A phenylalanine lay at the centre of the site, with a histidine-bearing loop to one side and nonpolar helix surfaces around it. It belonged to the target, a putative PIN-family toxin from a bacterial toxin-antitoxin system.

The target sequence was: MKLILDSNIIIAAFATHGICHSIFEYCISNHEIYISEEILGEIEHNLASKIKLPDRIIKEIRTYLLGHCKISIPTEIESSKCRDESDLHILGLARNVMANIIISGDRDLLVLKEFEVTKIVSSREFWEMVKK

The starting design, a 64-residue minibinder, was: PNIELIYIRIIVQLYKYMQKGDKKKEKEIVKEFREKFSEEDVKELEKELRKKFSEKDVKFLLSN

All structures and effects on binding were computed, and none was tested by experiment. The binder laid its first helix across that phenylalanine, target F14, touching it with L5, I8, R9 and V12, while its third helix approached target R56.

The first trial made R9Q in the binder's first helix, where the arginine had rested against target F14, T16, H17 and H21. With this mutation, predicted binding was poorer. The glutamine hydrogen-bonded to target H21 and the T16 backbone but no longer reached H17, and binder Q13 lost contact with T16. The new bonds apparently did not make up for the arginine's reach.

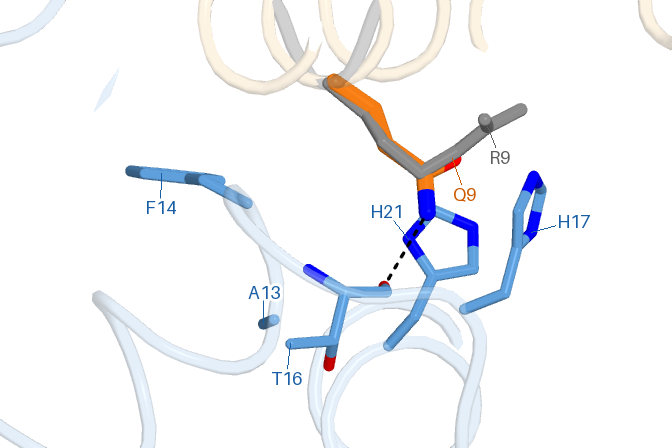
R9Q beside target F14, T16, H17 and H21, with the old side chain gray, the new one orange and target residues blue. Each close-up shows one of several predicted models, with close polar atoms joined by dashes; the text goes by what most predictions agree on, which may be fewer bonds.

The second trial combined N2D and E4K at the binder's amino terminus. N2 had hydrogen-bonded to target E25, and E4 had leaned on target Y64. With both in place, the binder was predicted to bind better, and this became the parent sequence. D2 touched and hydrogen-bonded to Y64 while holding E25 through its own backbone, and K4 stayed against Y64. The added bond, or a lysine near acidic target residues, may have helped, but the mutations were not separated.

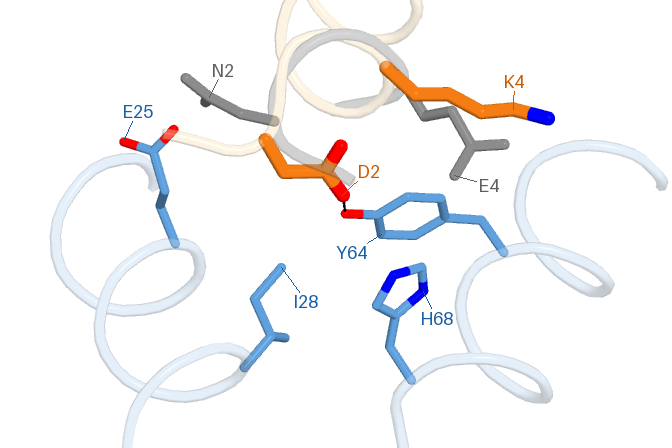
N2D and E4K with target E25, I28, Y64 and H68.

The third trial made Y15L, replacing a ring in the first helix that had covered target L53, P54 and I57. When it was introduced, the modelled complex was far weaker. Leucine kept L53 and P54 but missed I57, and binder V12 came away from target F14. This nonpolar patch probably needed a broader side chain.

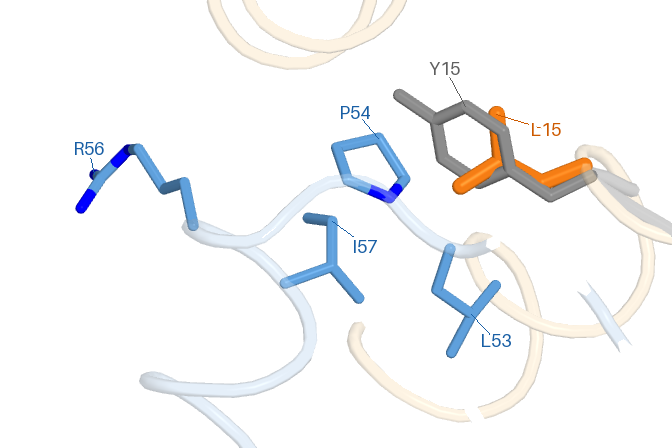
Y15L with target L53, P54 and I57.

In the fourth trial, Q13F replaced a mid-helix glutamine that had touched target T16. For predicted binding, the mutation was very harmful. The ring met target A15, T16 and H17, but binder R9 shifted from H17 to the backbone of target A13 and T16, and binder V12 lost target F14. The extra bulk seemingly disturbed its neighbours.

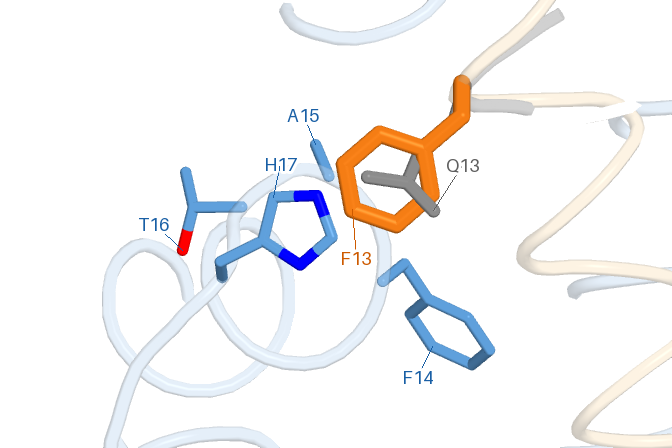
Q13F with target A15, T16 and H17.

The fifth trial made I8L, where the isoleucine had sat among target F14, I61 and Y64. The prediction was enhanced binding, and L8 joined the parent sequence. Leucine retained F14 and Y64 but not I61, while binder D2 gained a hydrogen bond to target H68. The contacts did not clearly explain the gain; leucine's greater preference for helices may have contributed.

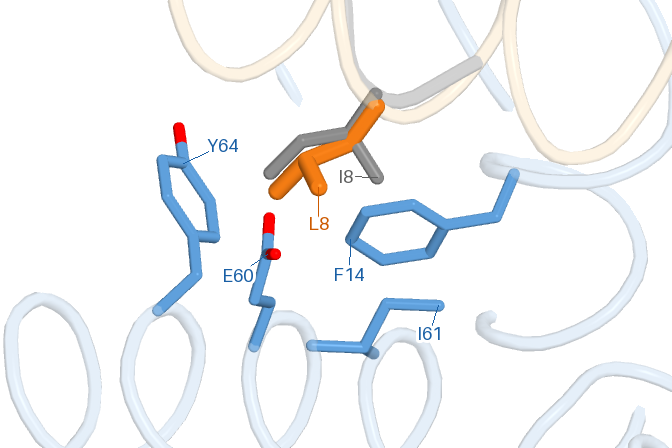
I8L with target F14, E60, I61 and Y64.

The sixth trial paired L8I with R9Q. L8 had touched target F14 and Y64, while R9 had spanned target F14, T16, H17 and H21, hydrogen-bonding to the last. If both were changed, binding was expected to be far poorer. Isoleucine regained target I61, and glutamine bonded to target H21 and the A13 backbone but gave up T16 and H17. The result agreed with the earlier single comparisons, which had favoured leucine and arginine.

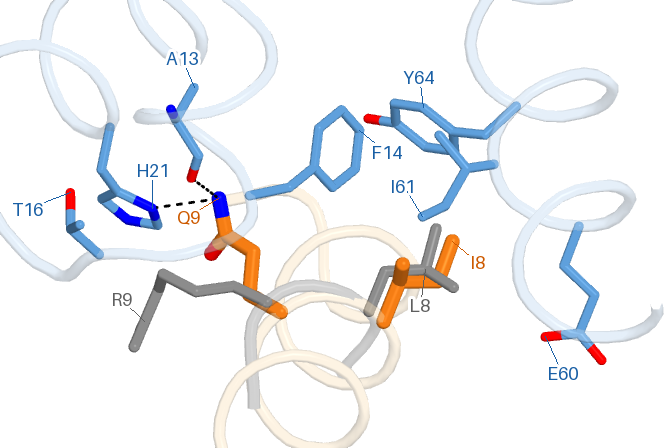
L8I and R9Q with target A13, F14, H21, I61 and Y64.

The seventh trial made D2K and Y15W. D2 had hydrogen-bonded to target E25, Y64 and H68, and Y15 had lain on target L53 and P54. With these in place, the modelled binder bound worse. K2 merely touched E25, whereas tryptophan kept the tyrosine's partners and bonded to the backbone of target K52. Losing the aspartate's bonds was a plausible cause, though the larger ring could have shared the blame.

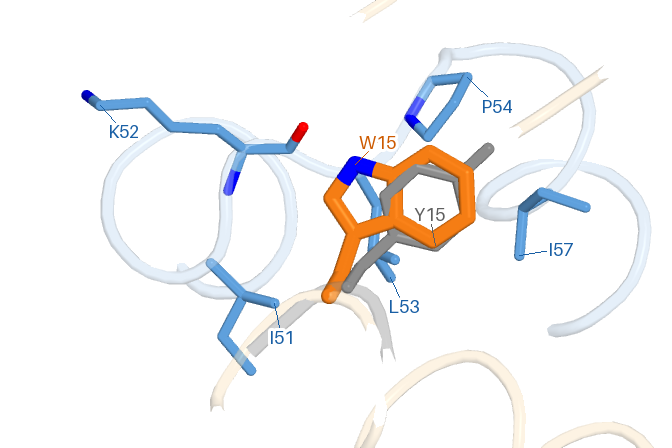
Y15W with target K52, L53 and P54.

The eighth trial made K52Q in the binder's third helix, where the lysine had touched target I57 and formed a salt bridge with target E60. When it was introduced, the computed complex was about as tight as before, and the parent sequence stood. Glutamine kept I57 and hydrogen-bonded to target R56, so one peripheral polar interaction probably offset another.

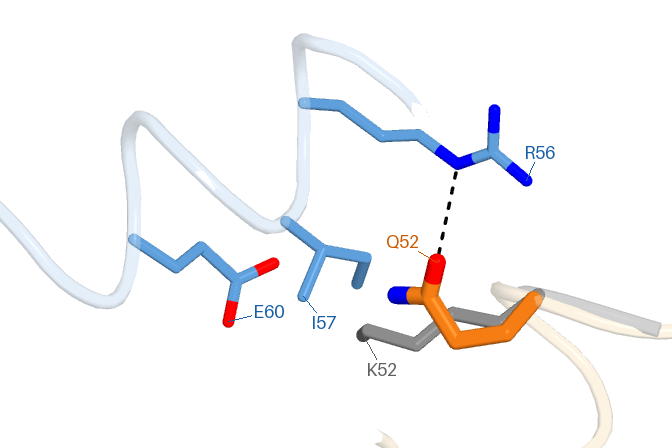
Binder K52Q with target R56, I57 and E60.

The ninth trial combined D2M with L5Y. D2 had bonded to target E25, Y64 and H68, and L5 had nestled among target F14, H21, F24, E25 and Y64. For predicted binding, the pair was harmful. Methionine only touched E25. Tyrosine reached the backbone of target A13 but lost H21, and binder R9 let go of target T16 and H17. Either lost hydrogen bonds or crowding in the pocket could have been responsible.

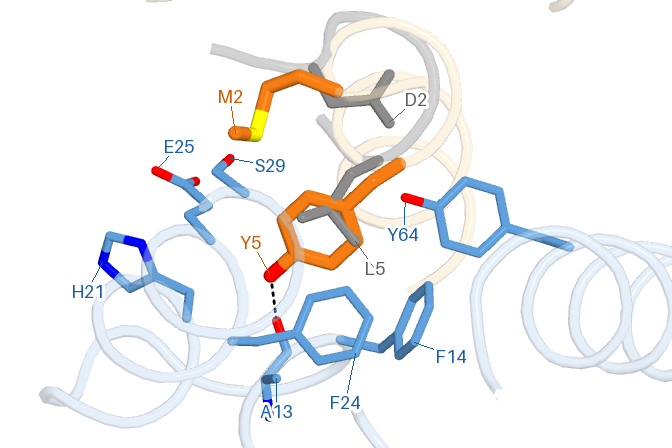
D2M and L5Y with target A13, F14, F24, E25 and Y64.

The tenth trial made R9V and Q13D. The arginine had stretched across target F14, T16, H17 and H21, and the glutamine had met target A15 and T16. The prediction was reduced binding. Valine reached only F14, while aspartate traded the glutamine's contacts for a hydrogen bond to H17. The shorter side chains probably left too much of the target loop uncovered.

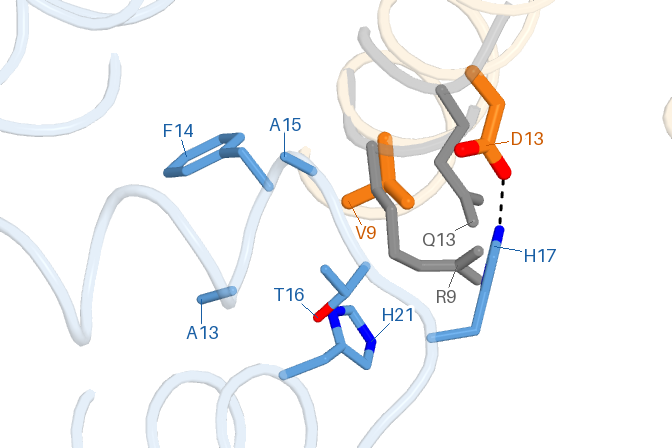
R9V and Q13D with target F14, A15, T16, H17 and H21.

The eleventh trial joined P1Q to Y15S. The terminal proline had grazed target E25, and the tyrosine had covered target L53 and P54. If both were replaced, binding was expected to be poorer. Q1 remained marginal, and serine only brushed target I51, L53 and P54. Loss of the ring was the likelier cause, in keeping with Y15L, although it was not isolated here.

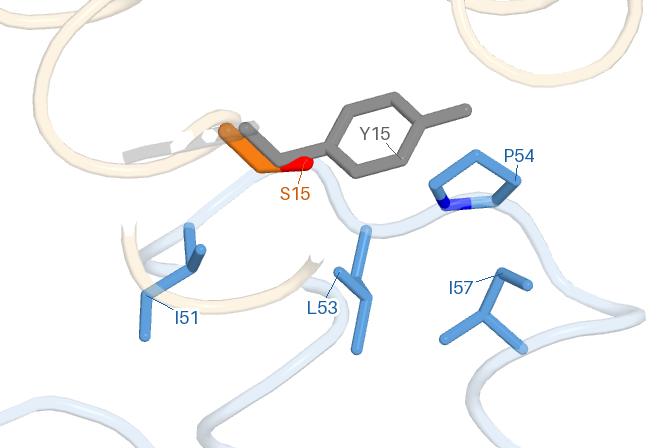
Y15S with target I51, L53, P54 and I57.

The twelfth trial made V12T and K52Q. The valine had faced target F14, A15 and L53, and the lysine had engaged target I57 and E60. With both in place, the binder was predicted to bind better, and both entered the parent sequence. Threonine kept the valine's partners and added target I51, while Q52 bonded to the backbone of target K52. Binder L8 gained target E60 and I61, and binder R9 moved its hydrogen bond from target H21 to H17. Since K52Q alone had changed little, V12T probably mattered, perhaps by subtly reseating the helix, though the two may have cooperated.

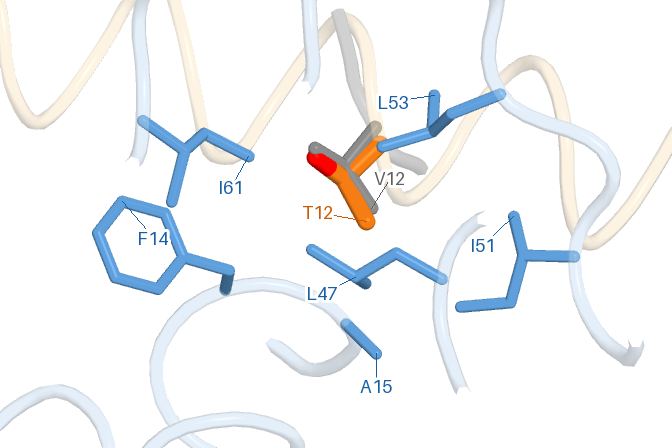
V12T with target F14, A15, I51 and L53.

The thirteenth trial combined L5F and Q13N. L5 had filled the pocket of target F14, H21, F24, E25 and Y64, and Q13 had touched target A15 and T16. When they were introduced, the modelled complex was far weaker. Phenylalanine added target A13, and asparagine bonded to the F14 backbone but lost T16. Binder R9 left target H17, and binder E48 lost its salt bridge to target R56, suggesting a disturbance beyond the mutated sites.

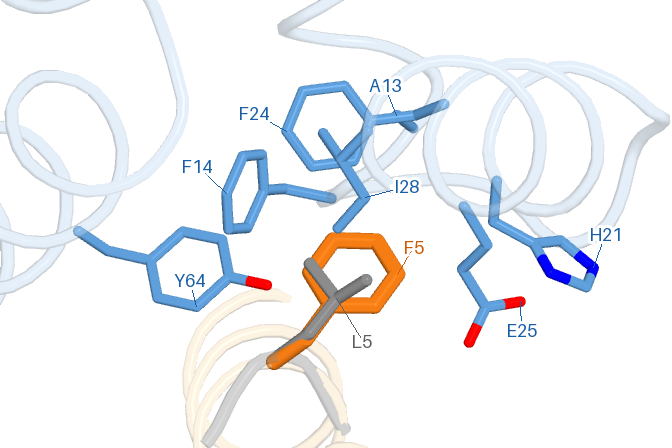
L5F with target A13, F14, H21, F24 and Y64.

The fourteenth trial made L5F alone, replacing the same leucine beside target F14, F24 and Y64. For predicted binding it was harmful, though less so than the pair. The ring kept every leucine contact and added target A13, yet binder R9 swung from target H17 to the nearby backbone, and binder Q13 lost target T16. The pocket apparently admitted a ring only at its neighbours' expense.

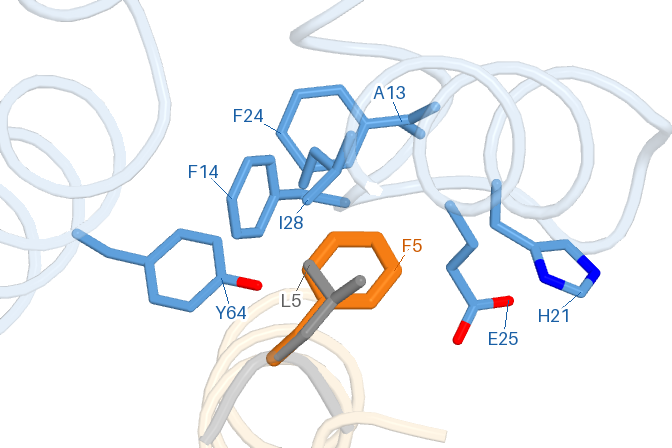
L5F among target F14, H21, F24, E25 and Y64.

The fifteenth trial made L5F in that pocket together with Q19E, farther along the helix, where glutamine had touched target K52. The prediction was reduced binding. Glutamate stayed against that lysine without forming a salt bridge, while the phenylalanine again reached target A13 and binder R9 again left target H17. The complementary charge seemed to offer no rescue.

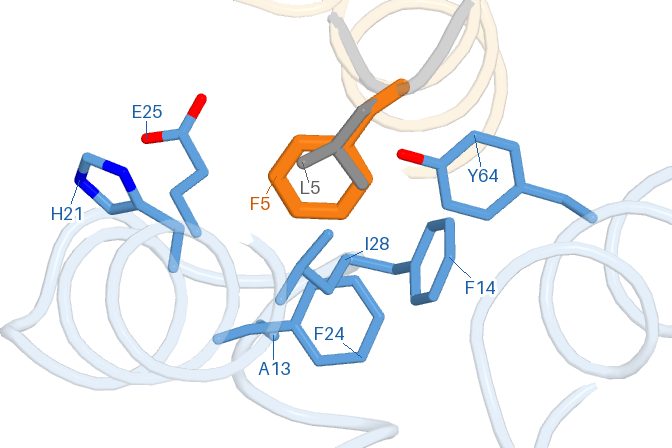
L5F beside target A13, F14, F24 and Y64.

The sixteenth trial paired Q13N with Q19E. Q13 had touched target A15 and T16, and Q19 target K52. If both were changed, binding was expected to be poorer. E19 kept its contact, and asparagine again exchanged T16 for a bond to the backbone of target F14. Binder R9 lost target H17, and binder T12 lost target I51. Shortening position 13 was the likelier cause, since it had also deepened the loss with L5F.

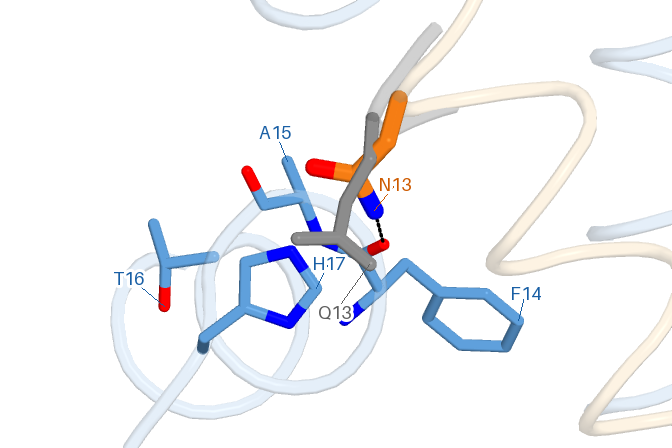
Q13N with target F14, A15, T16 and H17.

The best design came from the twelfth trial and carried N2D, E4K, I8L, V12T and K52Q. It was predicted to bind far better than the starting design, with a confidently modelled interface.

Its sequence was: PDIKLIYLRIITQLYKYMQKGDKKKEKEIVKEFREKFSEEDVKELEKELRKQFSEKDVKFLLSN

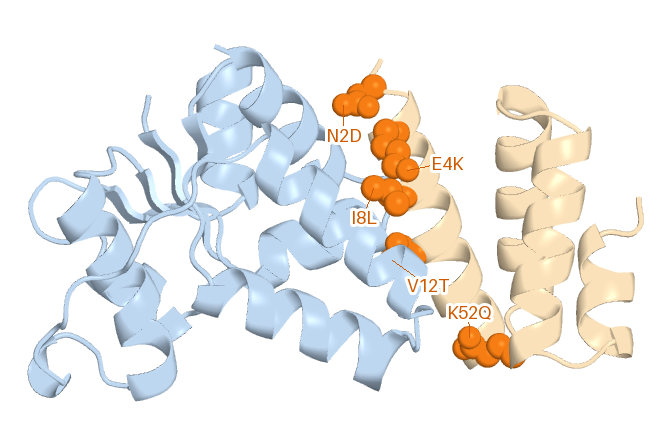
The whole final complex, with the target pale blue, the binder pale orange and side chains that differ from the start as orange spheres.

The predictions favoured a binder helix that surrounded target F14 with moderately sized side chains: leucines at positions 5 and 8, and a small branched threonine at 12, tested only alongside Q52. Against the target loop at T16 and H17, they preferred long polar residues, arginine at 9 and glutamine at 13. At one end, tyrosine at 15 suited target L53 and P54; at the other, aspartate at 2 with lysine at 4 suited the surface around target Y64. Binder position 52 tolerated either lysine or glutamine.

They disfavoured designs with aromatic rings at 5 or 13, shorter side chains at 9, 13 or 15, or lysine or methionine at 2, although several of these appeared only in pairs. Extra contacts at a mutated position were a poor guide to predicted binding, because they often came with losses at neighbouring positions.